# Design review: a nanobody against the N-terminal domain of co-chaperone DjlA

The target is the N-terminal domain of a DjlA co-chaperone from Hyphomicrobiales, possibly one domain of a longer protein. The binder is a nanobody, numbered here sequentially along the chain.

Target sequence: MLSVFRNFLAELTGGGTDKGFGEDDHRLAAAALLHHVVAVDGEVTESERQRLHDLLQNRYGLDADATEDLMRAAEKADDEAVDFYRFTSVLKTRLDEIDREQIVAMMWDLVYADGRLTEFEDNVIWRVADLLGVSGRARLRLKKIVQSGGNVVADIAPQES

Starting binder sequence: QVQLQESGGGLVQAGGSLRLSCAASGTIYIFNIMGWYRQAPGKERELVAGISTSGRAAYADSVKGRFTISRDNAKNTVYLQMNSLKPEDTAVYYCAVALLYIGRGGRGAEYWGQGTQVTVSS

The two are predicted to dock like this:
Amino acid sequence: MLSVFRNFLAELTGGGTDKGFGEDDHRLAAAALLHHVVAVDGEVTESERQRLHDLLQNRYGLDADATEDLMRAAEKADDEAVDFYRFTSVLKTRLDEIDREQIVAMMWDLVYADGRLTEFEDNVIWRVADLLGVSGRARLRLKKIVQSGGNVVADIAPQES
Amino acid sequence: QVQLQESGGGLVQAGGSLRLSCAASGTIYIFNIMGWYRQAPGKERELVAGISTSGRAAYADSVKGRFTISRDNAKNTVYLQMNSLKPEDTAVYYCAVALLYIGRGGRGAEYWGQGTQVTVSS
Repeated sequence: MLSVFRNFLAELTGGGTDKGFGEDDHRLAAAALLHHVVAVDGEVTESERQRLHDLLQNRYGLDADATEDLMRAAEKADDEAVDFYRFTSVLKTRLDEIDREQIVAMMWDLVYADGRLTEFEDNVIWRVADLLGVSGRARLRLKKIVQSGGNVVADIAPQES
Repeated sequence: QVQLQESGGGLVQAGGSLRLSCAASGTIYIFNIMGWYRQAPGKERELVAGISTSGRAAYADSVKGRFTISRDNAKNTVYLQMNSLKPEDTAVYYCAVALLYIGRGGRGAEYWGQGTQVTVSS
């Protein structure tokens, strides 16, 4: 867990500490997009709900009650949305490119949980990434990282052992 | 496994400056938080500063305005510029890395350096 930096997570993730998740809250926008991706093929499974819960909790440093509140608000916002533009607009306004890349990586992580990716899920993620202004090169790099289980060999000369 | 190597500690007069560095090597996830803790004799470790891959930084109130954290993502290296140092800043400074794991079945991991001594004399 990210306990060593827990006291700083709100500042480090660019999120506020408000308990209410208003329409302009980037955490709500991200959660709504993540919910949409897992819901695209039908009902969200309990496994997918738990993974979404863990991603949001870890990403934003939320306690269990706040995470459940965010998930409930995200489901409602996704259900009411006509398109993705409202959510992607909030994210582009509030987050820099690296933070937006992280959201795209979270989407890949959710849909690759069982090792399979549907064409529908892939198309949604590519569309959202485009609206977020994440370059095609970055999208391919992020997909590859997630496919490898999140393990990245840094350009730092790794020690053998 | 991630290895952390701190450098830049030493003895300095009050009002002076030091710059700490911490280089991370090994298998490092692209999304991480790097930062610094310190531990003075007889006290518990306290969080000093942290910085995300995107460059967002946070600081303990006791060091705001005096310390600046920065990072070089290409080198996986974090820096702590410590200005206007006070005797109260005397401590062992530890580098820490939290991997923001994105991937199947895993959670993040945390790694610590060996520490570097900073001594501020009056």

The site under review combines helices and loops of the target. Phe8, Leu9, Leu12, Leu55, Ile98, Ala105, Met106, Ile145 and Val146 give it a greasy surface. Charged residues are set among them: Arg51 and Arg59 are basic, Asp99 and Asp109 acidic. The loop from Gly149 to Asp155 lies along one edge, and Val4 and Phe5 sit near the target's start.

Structures and outcomes alike are computed: a model predicts each interface and scores it, and nothing has been measured. Whether any of these designs binds in reality is unknown. For the starting binder, the model does not settle on a placement it can trust.

## The third loop's tip and the first loop's base

The first mutant carries isoleucine 102 to aspartate, in CDR3. With no trusted placement for the parent sequence, there are no reliable contacts to assign to the old isoleucine. The predicted interface of this mutant is likely better than the parent's, and the substitution is carried forward. Asp102 itself makes only a glancing contact with the target's Gly149, which is too little to explain the gain.

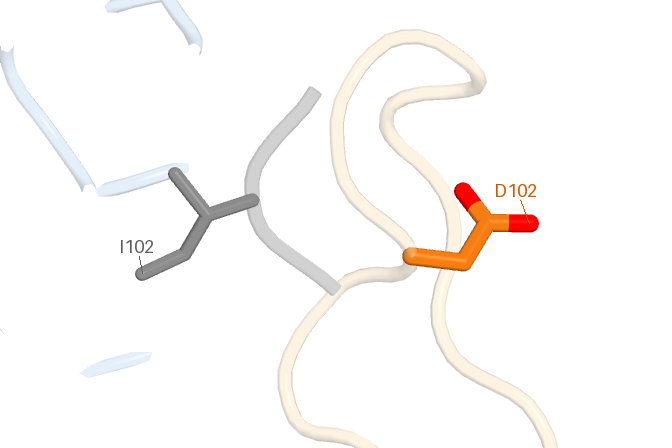
Isoleucine 102 to aspartate, with the old binder laid onto the new pose and no target residue close enough to draw; the old side chain is gray and the new one orange. Here and below, any dashes link polar atoms that lie close in one sampled model; the text follows the consensus of the predictions, so the two can differ.

The next mutant combines glycine 26 to phenylalanine, at the base of CDR1, with aspartate 102 to alanine. In the parent sequence, Gly26 shares a backbone-to-backbone hydrogen bond with the target's Ala154, and Asp102 lightly touches Gly149. Together the two substitutions are predicted to loosen the binder's grip, so neither is kept. The model no longer places the binder confidently. A bulky ring at position 26 may disturb the close backbone contact there, but the pair was not separated, so the loss cannot be assigned to either change.

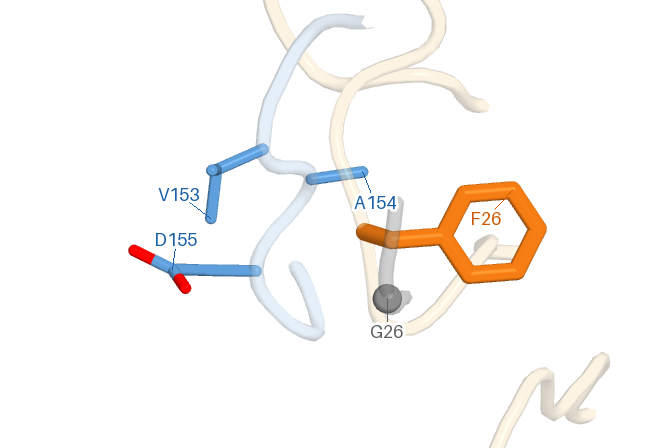
Glycine 26 to phenylalanine, laid onto the earlier design's pose, with the target's Val153, Ala154 and Asp155.

## The second loop against Leu12 and Asp99

Serine 52 to leucine changes a CDR2 residue that only grazes the target's Leu12. With this substitution, affinity for the target will probably increase, and Leu52 joins the parent sequence. It now lies firmly against Leu12, probably because a nonpolar side chain suits that leucine better than a small polar one. Nearby, the binder's Ile33 moves its packing from Leu12 to Leu9, and Leu100 also reaches Leu9. The gain comes at a cost: Ser54 loses a hydrogen bond to Asp99.

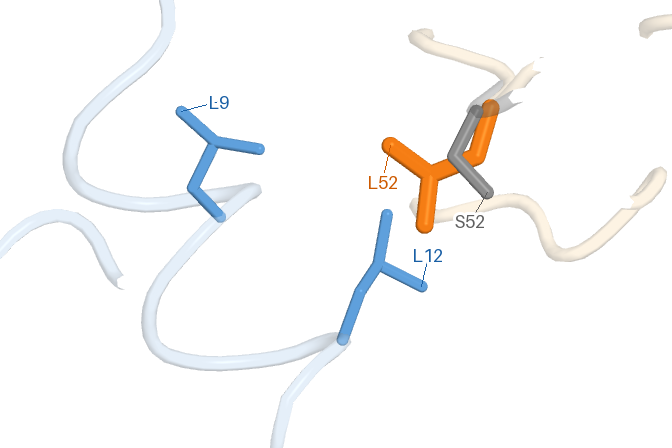
Serine 52 to leucine, with the target's Leu9 and Leu12.

Further along CDR2, one mutant pairs serine 54 to glutamine with arginine 56 to lysine. Ser54 rests against the target's Ile98, while Arg56 forms a salt bridge with Asp99 and sits near the like-charged Arg59. The predicted interface is likely equal to the parent's, and the parent sequence stands. Gln54 keeps the contact with Ile98 and adds a hydrogen bond to Asp99; Lys56 keeps the salt bridge. The preserved positive charge at position 56 may help explain the level result, though the two changes were tested only together.

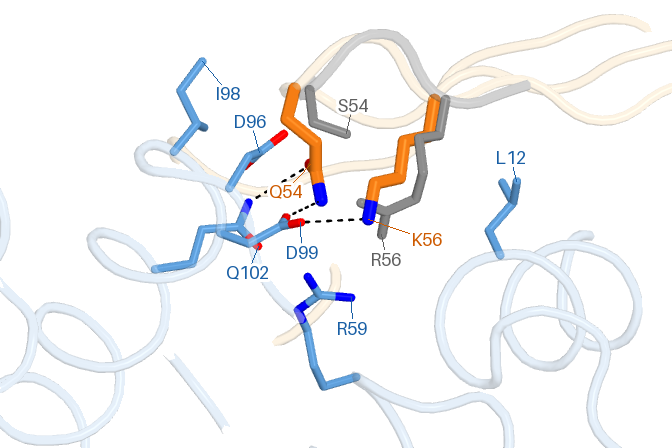
Serine 54 to glutamine and arginine 56 to lysine, with the target's Leu12, Arg59, Asp96, Ile98, Asp99 and Gln102.

Arginine 56 to glycine tests the same position alone, starting from the same salt bridge with Asp99. The binder's grip is predicted to be greatly loosened, and Arg56 stays. No dependable placement remains. Glycine has no side chain with which to answer the acidic Asp99, which is the likely reason.

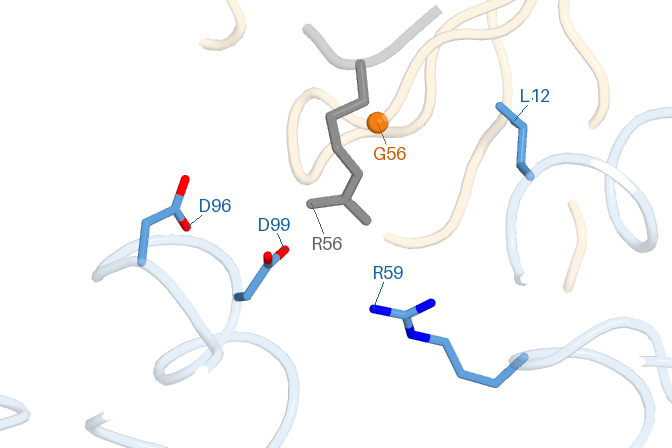
Arginine 56 to glycine, with the target's Leu12, Arg59, Asp96 and Asp99.

## The first loop's core and the third loop's aromatic contact

This mutant joins isoleucine 33 to histidine, in CDR1, with glycine 105 to proline, in CDR3. Ile33 packs against the target's Phe5 and Leu9; Gly105 has slight contact with Arg51 and Asp54. Affinity for the target will probably decrease sharply, and both substitutions are dropped. The model finds no placement it trusts. Histidine is more polar than isoleucine and so may suit the Phe5 and Leu9 surface less well, but the proline could equally be responsible.

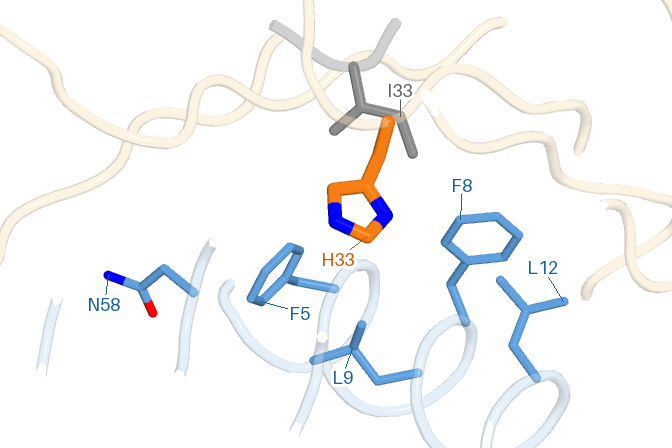
Isoleucine 33 to histidine, with the target's Phe5, Phe8, Leu9, Leu12 and Asn58.

Tyrosine 101 to arginine replaces a CDR3 aromatic that packs against the target's Leu55 and Asp109. The predicted interface is likely far worse than the parent's, so Tyr101 remains. Confidence in the binding pose disappears. Arginine might have been expected to pair with the acidic Asp109, but any such benefit does not rescue the design. A charged group is probably a poor replacement for the ring against Leu55.

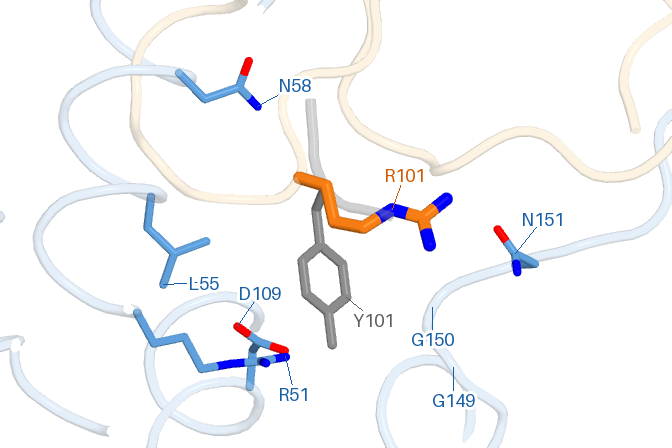
Tyrosine 101 to arginine, laid onto the earlier design's pose, with the target's Arg51, Leu55, Asn58, Asp109, Gly149, Gly150 and Asn151.

## Charge and space in the second loop and beneath the first

Arginine 56 to proline returns to the residue that bridges to the target's Asp99. The binder's hold is predicted to be much weaker, and the parent sequence is unchanged. Again the pose cannot be trusted. Like glycine, proline carries no positive charge to meet Asp99, so the same inference applies.

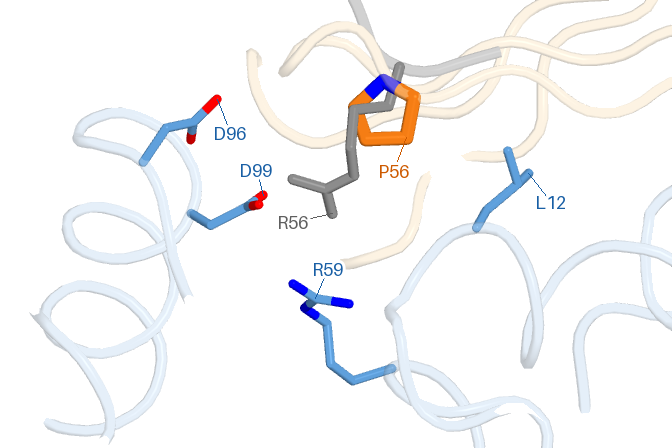
Arginine 56 to proline, with the target's Leu12, Arg59, Asp96 and Asp99.

Glycine 35 to aspartate is at the inner end of CDR1, where the glycine just brushes the target's Phe5. Affinity for the target will probably fall by a large margin, and Gly35 is retained. The modelled complex has no reliable placement. Aspartate brings both bulk and negative charge towards a nonpolar ring, a likely mismatch.

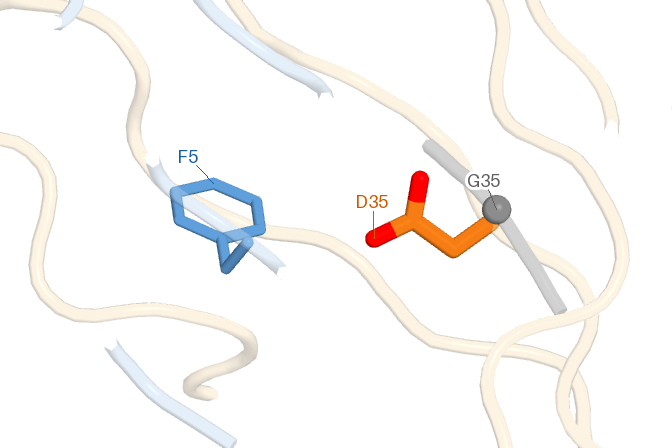
Glycine 35 to aspartate, with the target's Phe5.

Serine 54 to arginine changes the CDR2 residue that rests on the target's Ile98. The predicted interface is likely far worse than that of the parent sequence, which keeps Ser54. The model cannot place this mutant with confidence. Nearby acidic Asp99 does not make the arginine favorable overall. Its charge may suit Ile98 poorly, whereas uncharged glutamine held level when paired with Lys56.

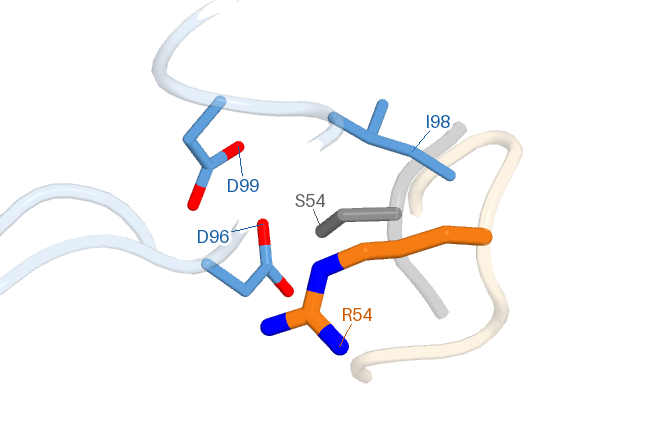
Serine 54 to arginine, with the target's Asp96, Ile98 and Asp99.

## The third loop between Arg51 and Val146

Glycine 103 to lysine affects a CDR3 residue in light contact with the target's Arg51 and Gly149. The substitution is predicted to loosen the binder's grip severely, and it is not adopted. No confident arrangement survives. Lysine puts a second positive charge near Arg51, so repulsion is a plausible cause.

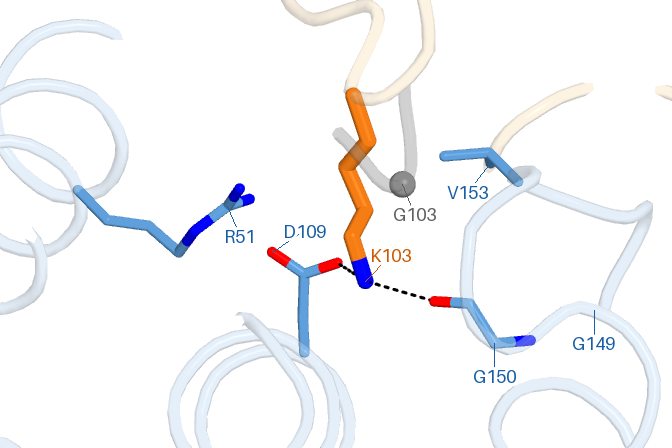
Glycine 103 to lysine, with the target's Arg51, Asp109, Gly149, Gly150 and Val153.

The next mutant combines phenylalanine 31 to leucine, in CDR1, with tyrosine 101 to isoleucine, in CDR3. Phe31 packs against the target's Gln102, Ala105 and Leu142, while Tyr101 covers Leu55 and Asp109. Affinity for the target will probably increase by a large margin, and both substitutions enter the parent sequence. The binder shifts on the target. Leu31 makes a hydrogen bond to Gln102 through its own backbone, and Ile101 packs against Ala105, Asp109 and Val146. Asn32 gains hydrogen bonds to Arg59 and to the backbone of Asn58, though contacts made by Thr27 and Ile28 are lost. Smaller nonpolar side chains may allow this closer fit, but the pair does not show which change matters more.

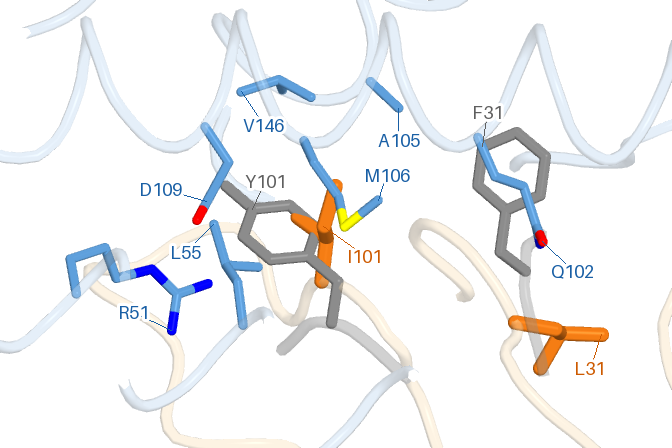
Tyrosine 101 to isoleucine and phenylalanine 31 to leucine, with the target's Arg51, Leu55, Gln102, Ala105, Met106, Asp109 and Val146.

Isoleucine 101 to leucine rearranges a side chain without changing its nonpolar character. Ile101 packs against the target's Ala105, Asp109 and Val146. The predicted interface is likely worse than the parent's, and Ile101 stays. Leu101 still meets Ala105 and Asp109 but loses Val146, suggesting that side-chain shape matters here as well as polarity.

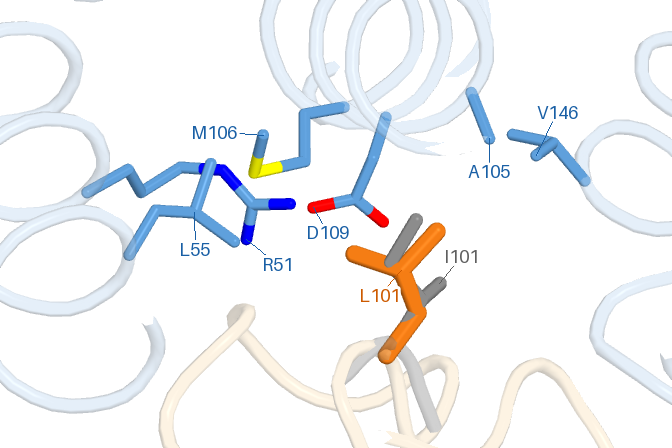
Isoleucine 101 to leucine, with the target's Arg51, Leu55, Ala105, Met106, Asp109 and Val146.

## The first loop from Gly150 to Phe5

Tyrosine 29 to serine trims a large CDR1 side chain. Tyr29 packs against the target's Ile145, Gly149 and Gly150 and hydrogen-bonds to the backbone of both glycines. The binder's grip is predicted to loosen, and Tyr29 is kept. Ser29 only skims Gly150 and Asn151. Thr27 and Ile28 regain contacts, but Asn32 loses its hydrogen bonds to Asn58 and Arg59. The smaller side chain probably cannot replace tyrosine's broad contact.

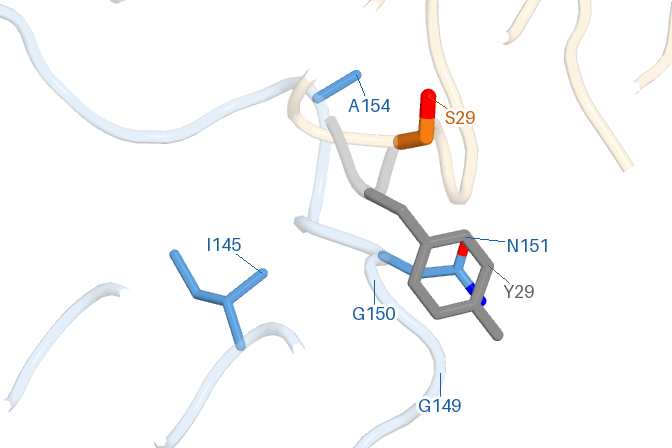
Tyrosine 29 to serine, with the target's Ile145, Gly149, Gly150, Asn151 and Ala154.

Isoleucine 33 to lysine places a charge where the parent side chain packs against the target's Phe5 and Leu9. Affinity for the target will probably drop heavily, so Ile33 remains. The model has no trustworthy pose for the mutant. A positive charge is likely a poor match for these two nonpolar residues.

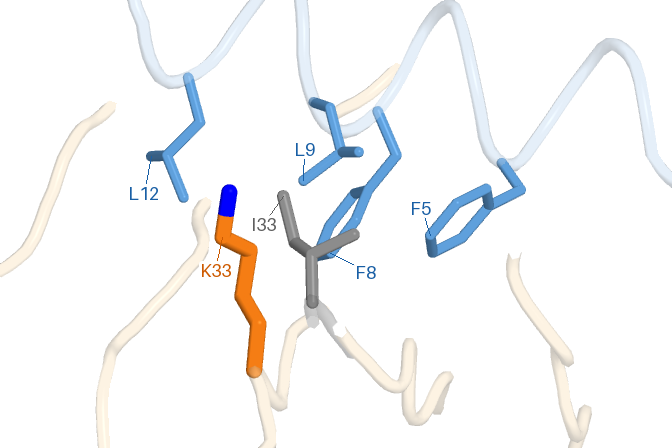
Isoleucine 33 to lysine, with the target's Phe5, Phe8, Leu9 and Leu12.

## The assembled interface

The best design overall carries leucine 31, leucine 52, isoleucine 101 and aspartate 102.

Final binder sequence: QVQLQESGGGLVQAGGSLRLSCAASGTIYILNIMGWYRQAPGKERELVAGILTSGRAAYADSVKGRFTISRDNAKNTVYLQMNSLKPEDTAVYYCAVALLIDGRGGRGAEYWGQGTQVTVSS

It is predicted to bind far better than the starting binder, and its modelled interface is confident. Ile33, Leu47, Ala96 and Ala98 gather around the target's Phe5, while Leu52 and Arg56 meet Leu12. Arg56 now hydrogen-bonds to the backbone of Leu12. Leu100 packs against Arg59, Gln102 and Met106. At the edge, Glu110 hydrogen-bonds to Ser3 and to the backbone of Val4.

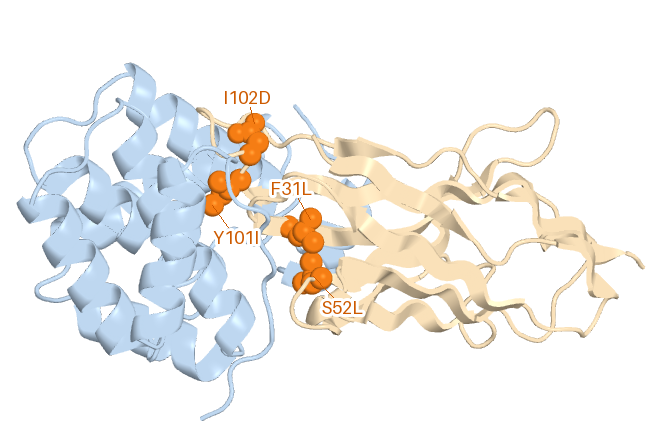
The whole final complex, with the target pale blue, the binder pale orange and the side chains that differ from the start shown as orange spheres.

## What this target wants from a binder

The predictions favor nonpolar side chains facing the target's greasy patches. Position 33 should stay isoleucine against Phe5 and Leu9: lysine alone is heavily disfavored, and histidine also fails, though alongside a proline at 105. Leucine at 52 suits Leu12. At 101, isoleucine beats leucine, and arginine is a poor choice; the advantage of isoleucine over tyrosine was seen only together with leucine 31.

Position 29 favors tyrosine, which combines packing on Ile145 with hydrogen bonds to the glycine loop. Position 56 favors a positive side chain: glycine and proline both do badly, while lysine appears tolerable in its one paired test. Position 54 suits a small or neutral polar residue, with arginine best avoided.

Keep glycine at 35 and 103, where aspartate and lysine respectively are strongly disfavored. Changes at 26 and 105 call for caution, since each was tried only in combination. Aspartate at 102 is favored over isoleucine, but its sparse contacts leave the reason open.